Biochemist: The problem here is a mostly greasy surface with charge at its edges. A binder has to cover oily and aromatic side chains on helices and a strand, yet also satisfy lysines and exposed backbone groups. The target is the YokE-like PH domain-containing protein from Leptospira, and the binder is a nanobody. Both chains are numbered straight through from their first residue, not by an antibody scheme.

Target sequence: MNHSIEESARKRIEREAKSLIKYGYGTVCSEKENELGLCLFHYKQKDKSLYLRTRGLEWGSEKVFFKEIEKVGFASLKEITLLGAKAARKEMDIELSMQNGNRIKLTFPFPVFSILATLLHQLAELSKSSPENHK
Starting nanobody sequence: QVQLQESGGGLVQAGGSLRLSCAASGYPFSLLLFGWYRQAPGKEREFVAAIDLGSDTTYADSVKGRFTISRDNAKNTVYLQMNSLKPEDTAVYYCAAFRLGLRLRDYWGQGTQVTVSS

Here is the predicted structure of the unmutated complex.
Amino acid sequence: MNHSIEESARKRIEREAKSLIKYGYGTVCSEKENELGLCLFHYKQKDKSLYLRTRGLEWGSEKVFFKEIEKVGFASLKEITLLGAKAARKEMDIELSMQNGNRIKLTFPFPVFSILATLLHQLAELSKSSPENHK
Amino acid sequence: QVQLQESGGGLVQAGGSLRLSCAASGYPFSLLLFGWYRQAPGKEREFVAAIDLGSDTTYADSVKGRFTISRDNAKNTVYLQMNSLKPEDTAVYYCAAFRLGLRLRDYWGQGTQVTVSS
Repeated sequence: MNHSIEESARKRIEREAKSLIKYGYGTVCSEKENELGLCLFHYKQKDKSLYLRTRGLEWGSEKVFFKEIEKVGFASLKEITLLGAKAARKEMDIELSMQNGNRIKLTFPFPVFSILATLLHQLAELSKSSPENHK
Repeated sequence: QVQLQESGGGLVQAGGSLRLSCAASGYPFSLLLFGWYRQAPGKEREFVAAIDLGSDTTYADSVKGRFTISRDNAKNTVYLQMNSLKPEDTAVYYCAAFRLGLRLRDYWGQGTQVTVSS
């Protein structure tokens, strides 16, 4: 991910993180920078933490670079379209299909699921729009 | 906000095919989920098909194998290809869009009539 793409990703993540924090989900991240970049957002669910960083995310022990995401999937698509507002009472799954063929499932309350699924879709698409999406 | 316009409905003989289109505007198309629904006279509106941001799809059992939902992000359009049509498929077909956020928001078209003659 080049600097221009990474800066665009940072702005999008910071905007969505502010929204989630205002709604009562998660906090600004204080963790040190690592290979996935600056930490921007932390959300703890029971024994597992989500960290959103400038180049990727951590979910429990899983580390995921945005540039390695092939596709973001929704296991609950039919439920979302049938339940409407009732879907907001449920935990929902995001399924990441990785470029190496692996699949990673993340499960969140609807507001976190909804914001994160959209954000990850955008970040994966942003990474694909650059012929120089390395690093 | 999101505005949806269906087209492509009409009269067709059983066994025939139709392709419905739904043009969307007023919000970034690639950030919307879409669904097709139908309502026959005297019946409740029922789910037909849906497509997510990554183009994964799901279908009602009654249309699996005959209908295909697809999206073209470059044309801001969602399609429903309907093959092997039956008189039971006769209904007004509605396009719906779903905007994810802290709350789910839905938007609906005015519908297009599909009539399958025996």

Structural biologist: Everything we say about shape or ranking is computed from modelled complexes; none of it has been measured. In the starting model, the nanobody's Leu33, Asp52, Leu53 and Leu100 all touch the target's Phe74, while its Asp56 pairs with the target's Lys71. The CDR3 tip reaches the target's Tyr23 and Ser114.

Biochemist: Start with the rim. What does Leu31Asn/Asp56Ala do, one replacement in CDR1 and one in CDR2?

Structural biologist: This mutant comes out behind in the prediction, so the starting design remains the working design. Leu31 rested against the target's Gln122, and Asn31 hydrogen-bonds to it instead. Asp56 had a salt bridge with the target's Lys71; Ala56 only grazes Leu77. The backbone of the nanobody's Gly54 picks up a hydrogen bond to Lys71, but losing the negative charge opposite a lysine probably costs more.

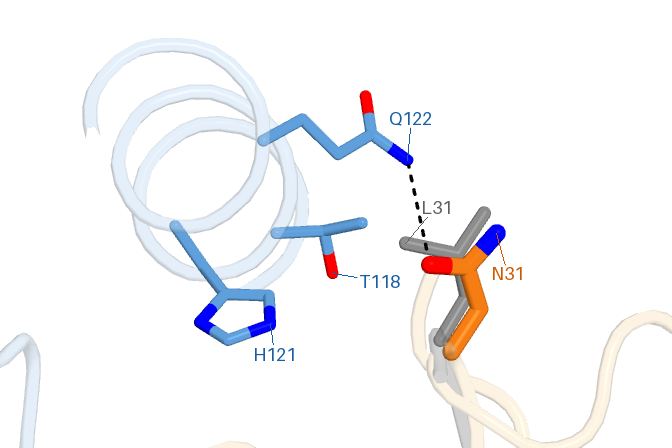
Close-up of Leu31Asn near the target's Thr118, His121 and Gln122, with the old side chain gray, the new one orange and the target blue. The close-ups each come from a single predicted structure, whose polar contacts are dashed; the text goes by what most predictions agree on, which may be fewer bonds.

Biochemist: Next, Asp52Tyr/Gly101Leu. Asp52 is in CDR2, and Gly101 is near the tip of CDR3.

Structural biologist: Predicted binding is much weaker, and the working design stands. Asp52's side chain hydrogen-bonded to the backbone of the target's Phe74 and also touched Leu77. Gly101 used its own backbone to hydrogen-bond to Ser114. Neither new side chain can be placed reliably, so the contacts cannot divide the blame. One possibility is that leucine is too bulky where glycine sat close to the target.

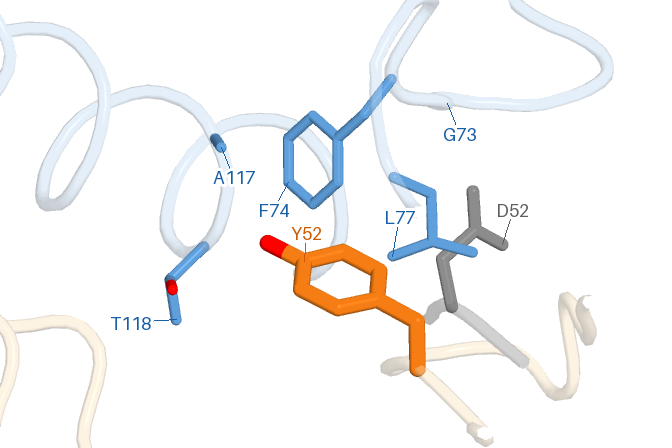
Close-up of Asp52Tyr near the target's Gly73, Phe74, Leu77, Ala117 and Thr118.

Biochemist: And Thr58Phe/Leu100Asn, pairing a larger CDR2 side chain with a more polar CDR3 one?

Structural biologist: The mutant is predicted to destabilize the complex strongly, so nothing is carried forward. Thr58 had lain along the target's Leu77 and Lys78, and Leu100 against Phe74. The model gives no dependable position for either replacement. Polar Asn100 is likely a poor partner for Phe74, though Phe58 could be at fault too.

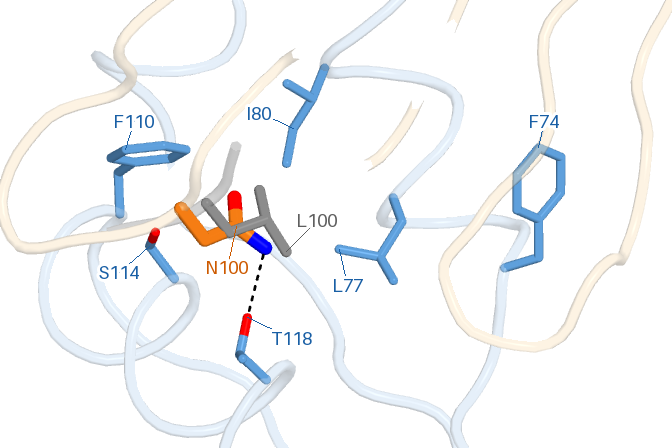
Close-up of Leu100Asn near the target's Phe74, Leu77, Ile80, Phe110, Ser114 and Thr118.

Biochemist: What about Leu31Ile/Leu53Ser? The first is a subtle change of shape, the second a cut in both size and greasiness.

Structural biologist: It is expected to be a weaker binder, and the working design is unchanged. Leu31 touched the target's Gln122, while Leu53 covered Phe74 and His121. Where the new side chains settle is uncertain. Small, polar Ser53 probably covers those two rings less well, but the pair doesn't isolate it.

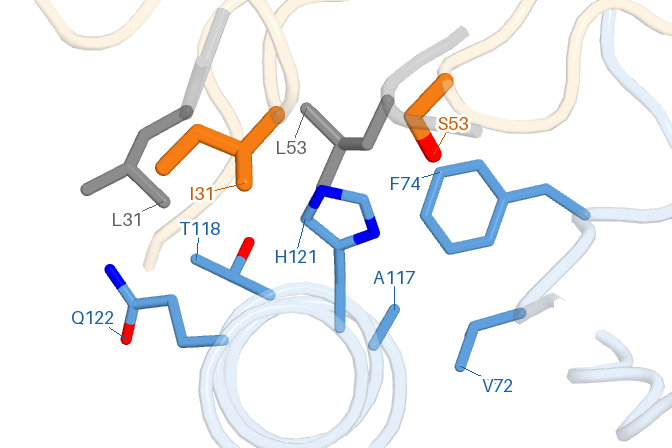
Close-up of Leu53Ser and Leu31Ile near the target's Val72, Phe74, Ala117, Thr118, His121 and Gln122.

Biochemist: Stay at 53, then, with Ala50Leu/Leu53Asp. Both positions are in CDR2.

Structural biologist: This one falls far behind in the prediction and is dropped. Ala50 had sat on the target's Leu77, and Leu53 on Phe74 and His121. The modelled positions of Leu50 and Asp53 are too unsure to interpret. A charged Asp53 facing Phe74 is a plausible problem, but the larger Leu50 may contribute.

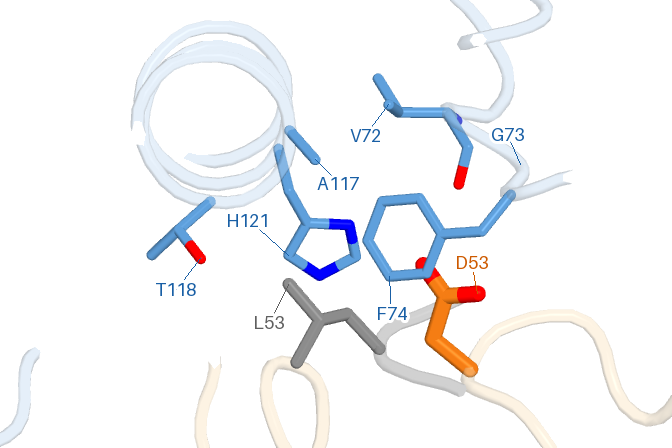
Close-up of Leu53Asp near the target's Val72, Gly73, Phe74, Ala117, Thr118 and His121.

Biochemist: Now two CDR3 arginines: Arg103Gly/Arg105Asn.

Structural biologist: Predicted binding is weaker, and the working design stays put. The contacts don't explain why. Arg103 only brushed the target's Phe110, and Gly103 does little more, grazing Phe110 and Ser114. Position 105 has no steady contact before or after. The nanobody's Leu102 even gains a contact with the target's Ile115.

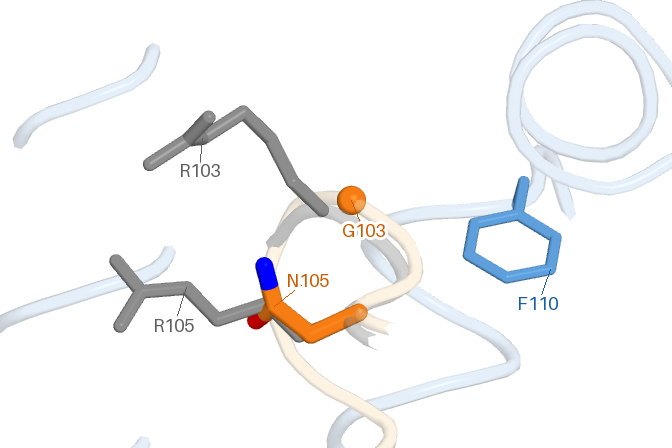
Close-up of Arg103Gly and Arg105Asn near the target's Phe110.

Biochemist: Then Leu100Tyr/Leu102Arg, an aromatic and a positive charge at the CDR3 tip?

Structural biologist: The mutant is predicted to be a far weaker binder, so both leucines remain. Leu100 lay against the target's Phe74, and Leu102 against Tyr23. Neither replacement has a trustworthy modelled position. Arg102 would bring charge to a largely greasy pocket, which may hurt, but Tyr100 cannot be cleared.

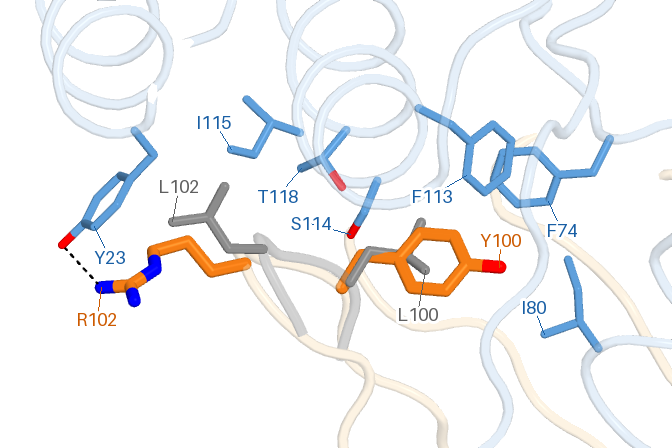
Close-up of Leu100Tyr and Leu102Arg near the target's Tyr23, Phe74, Ile80, Phe113, Ser114, Ile115 and Thr118.

Biochemist: Leu33Phe/Gly101Pro next: a bigger greasy group in CDR1 and a rigid residue in CDR3.

Structural biologist: It ranks far behind the working design, which we keep. Leu33 touched the target's Phe74 and Leu77, and Gly101 made its backbone hydrogen bond to Ser114. Again, the new residues are not placed with confidence. Proline restricts the backbone just where that hydrogen bond forms, so it is a reasonable suspect, not a proven one.

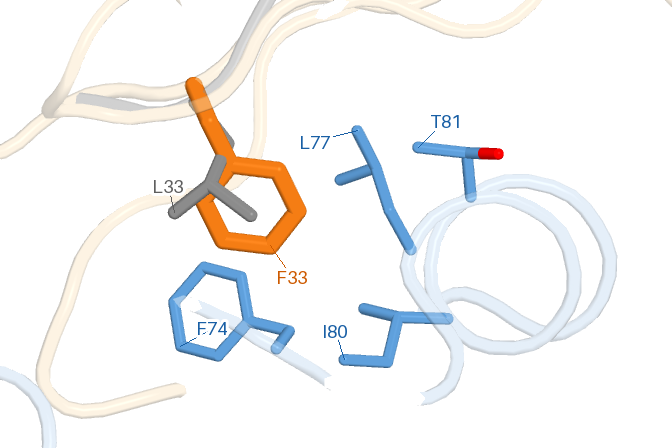
Close-up of Leu33Phe near the target's Phe74, Leu77, Ile80 and Thr81.

Biochemist: Suppose Gly54 in CDR2 gains a side chain while Arg103 loses its own: Gly54Asn/Arg103Gly.

Structural biologist: The prediction sees essentially no difference, so the working design is retained. Gly54 merely skimmed the target's Lys71, Val72 and His121. Asn54 lies against Lys71, and its side chain hydrogen-bonds to the backbone of Val72. Gly103 still makes only glancing contact with Phe110 and Ser114. The extra polar contacts look useful, yet they bring no overall gain in this pair.

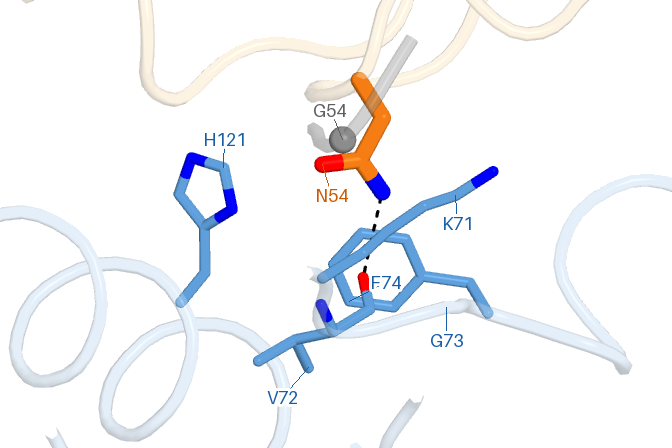
Close-up of Gly54Asn near the target's Lys71, Val72, Gly73, Phe74 and His121.

Biochemist: Back to the lysine partner, with Asp56Asn/Tyr59Trp, both in CDR2.

Structural biologist: This mutant is predicted to bind about as well as the working design and doesn't replace it. Asp56's salt bridge with the target's Lys71 gives way to a hydrogen bond from Asn56. Trp59, like Tyr59, just grazes Lys78. Asparagine's polarity may preserve enough of the interaction, although Trp59 could be masking a small loss.

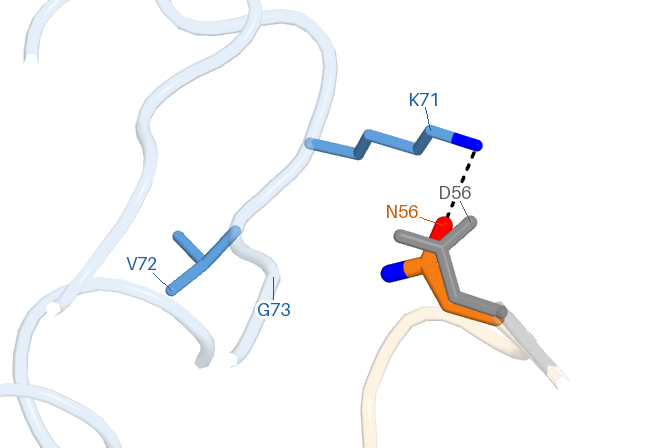
Close-up of Asp56Asn near the target's Lys71, Val72 and Gly73.

Biochemist: Try Gly54Asn again, this time with the smallest side chain at 101: Gly54Asn/Gly101Ala.

Structural biologist: This mutant comes out ahead in the prediction and becomes the working design. Asn54 again lies on the target's Lys71 and hydrogen-bonds to the backbone of Val72, where glycine only skimmed the surface. Ala101 keeps the backbone hydrogen bond to Ser114, perhaps because its methyl group is small enough to fit. Leu102 also reaches Ile115. The gain belongs to the pair, since neither replacement was tested alone.

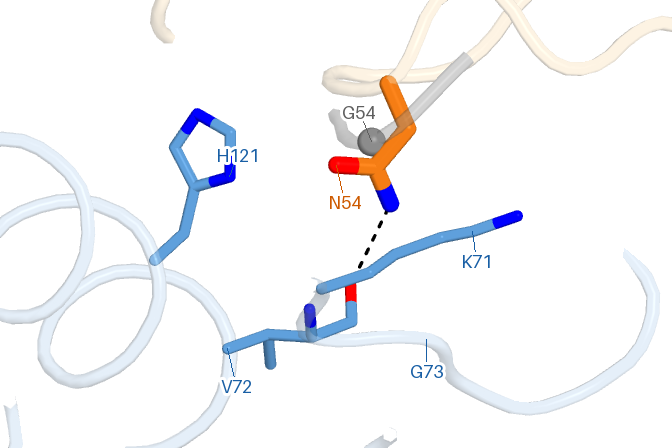
Close-up of Gly54Asn near the target's Lys71, Val72, Gly73 and His121.

Biochemist: On that new background, Leu32Met/Phe98Leu changes one CDR1 and one CDR3 residue.

Structural biologist: The complex is predicted to be strongly destabilized, so Asn54 and Ala101 stay with Leu32 and Phe98. Position 32 has no steady target contact either way. Phe98 rested on the target's Thr81, whereas Leu98 only grazes Ile80. That points towards the loss of the larger aromatic ring, without proving it.

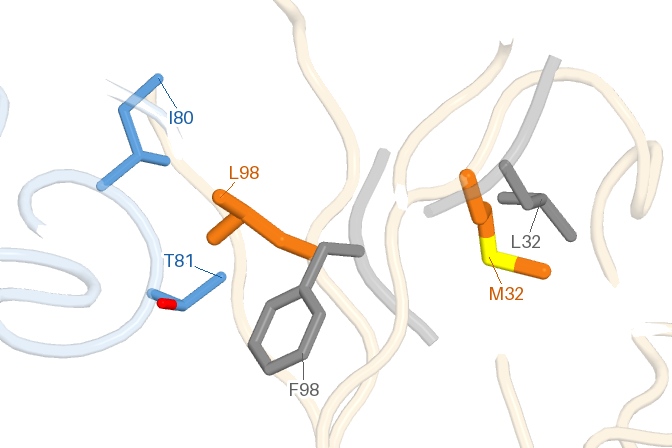
Close-up of Phe98Leu and Leu32Met near the target's Ile80 and Thr81.

Biochemist: Now Leu33Gln/Asp52Phe, which swaps a greasy residue for a polar one and a charged residue for a greasy one.

Structural biologist: Predicted binding is about level, and the working design is kept. Leu33 and Asp52 each touched the target's Phe74 and Leu77; Gln33 and Phe52 each keep only Leu77. Around them, Asn54 gains Phe74 and Leu100 gains Leu77, while Ala50 loses Leu77 and Phe98 loses Thr81. Phe47 trades Lys78 for Thr81. These gains and losses may roughly cancel. They also warn us that losing the Phe98 contact with Thr81 need not be costly by itself.

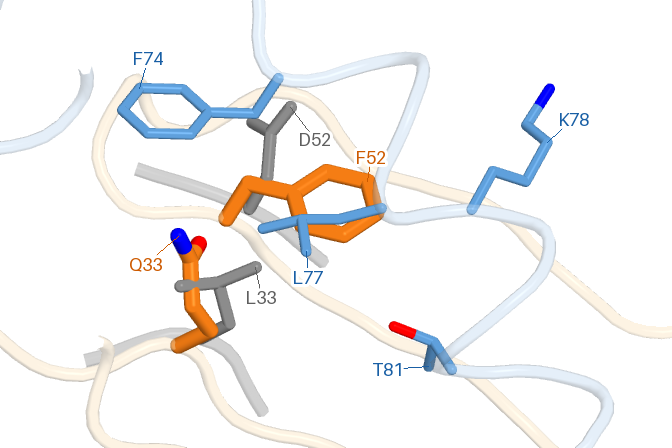
Close-up of Asp52Phe and Leu33Gln near the target's Phe74, Leu77, Lys78 and Thr81.

Biochemist: What of Asp56Asn/Ala101Val?

Structural biologist: It is expected to be a much weaker binder, and the working design holds. Asp56 had its salt bridge with the target's Lys71, and Ala101 its backbone hydrogen bond to Ser114. Neither replacement can be located reliably. Asn56 was tolerated earlier beside Trp59, so the bulkier Val101 draws more suspicion, though the background differs.

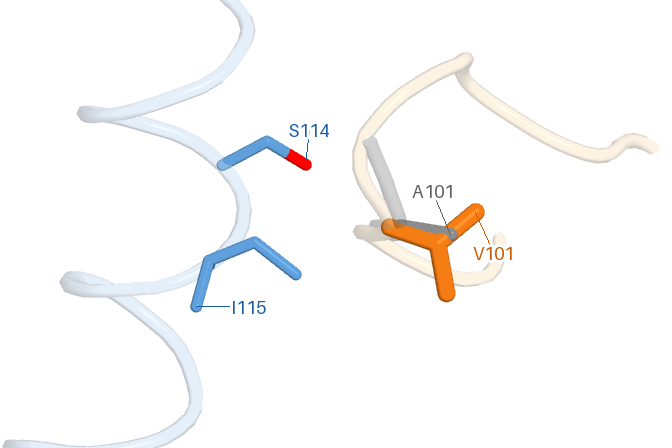
Close-up of Ala101Val near the target's Ser114 and Ile115.

Biochemist: Then Leu53Trp/Leu102Met, a broad aromatic in CDR2 and a flexible greasy chain in CDR3.

Structural biologist: The mutant comes out far ahead in the prediction and is the new working design. Leu53 covered the target's Phe74 and His121. Trp53 keeps both, adds Ala117 and Thr118, and hydrogen-bonds through its side chain to the backbone of Val72. Met102 keeps Tyr23 and swaps Ile115 for Leu20 and Pro111, while Leu33 loses Leu77. Tryptophan's large aromatic surface plausibly helps, but the two replacements share the credit.

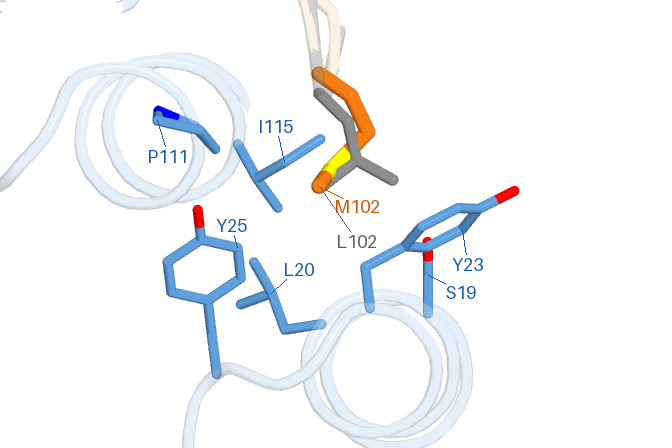
Close-up of Leu102Met near the target's Ser19, Leu20, Tyr23, Tyr25, Pro111 and Ile115.

Biochemist: So where does the design end up?

Structural biologist: That mutant is the overall best, predicted to be a far stronger binder than the start. It carries Leu53Trp, Gly54Asn, Gly101Ala and Leu102Met.

Final nanobody sequence: QVQLQESGGGLVQAGGSLRLSCAASGYPFSLLLFGWYRQAPGKEREFVAAIDWNSDTTYADSVKGRFTISRDNAKNTVYLQMNSLKPEDTAVYYCAAFRLAMRLRDYWGQGTQVTVSS

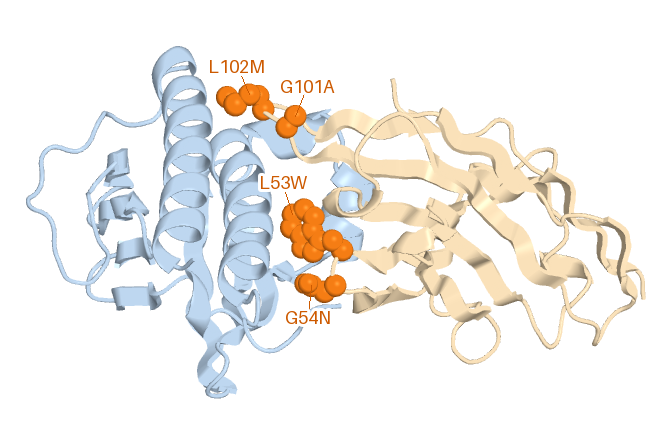
The whole final complex, with the target pale blue, the nanobody pale orange and the side chains that differ from the start shown as orange spheres.

Biochemist: What, then, does this target want from a binder?

Structural biologist: The predictions favor a broad aromatic at binder position 53, over the target's Phe74 and His121; serine and aspartate there both came in losing pairs. Beside it, Asn54 suits Lys71 and the backbone of Val72, though its benefit depended on its partner. Position 56 should stay polar: aspartate offers Lys71 a salt bridge, and asparagine gave mixed results.

In CDR3, position 101 favors something very small. Alanine came with a gain, while leucine, proline and valine all came in pairs that fell far behind. Position 102 favors a greasy side chain, with methionine in the best design and arginine in a poor pair. Leucine at 100 and phenylalanine at 98 are safest kept.

Positions 33 and 52 are less clear, since Gln33 and Phe52 together changed little. What to avoid is charge or small polar groups facing the greasy centre, and bulk at 101. Because the replacements came in pairs, each of these lessons is a lead to test singly.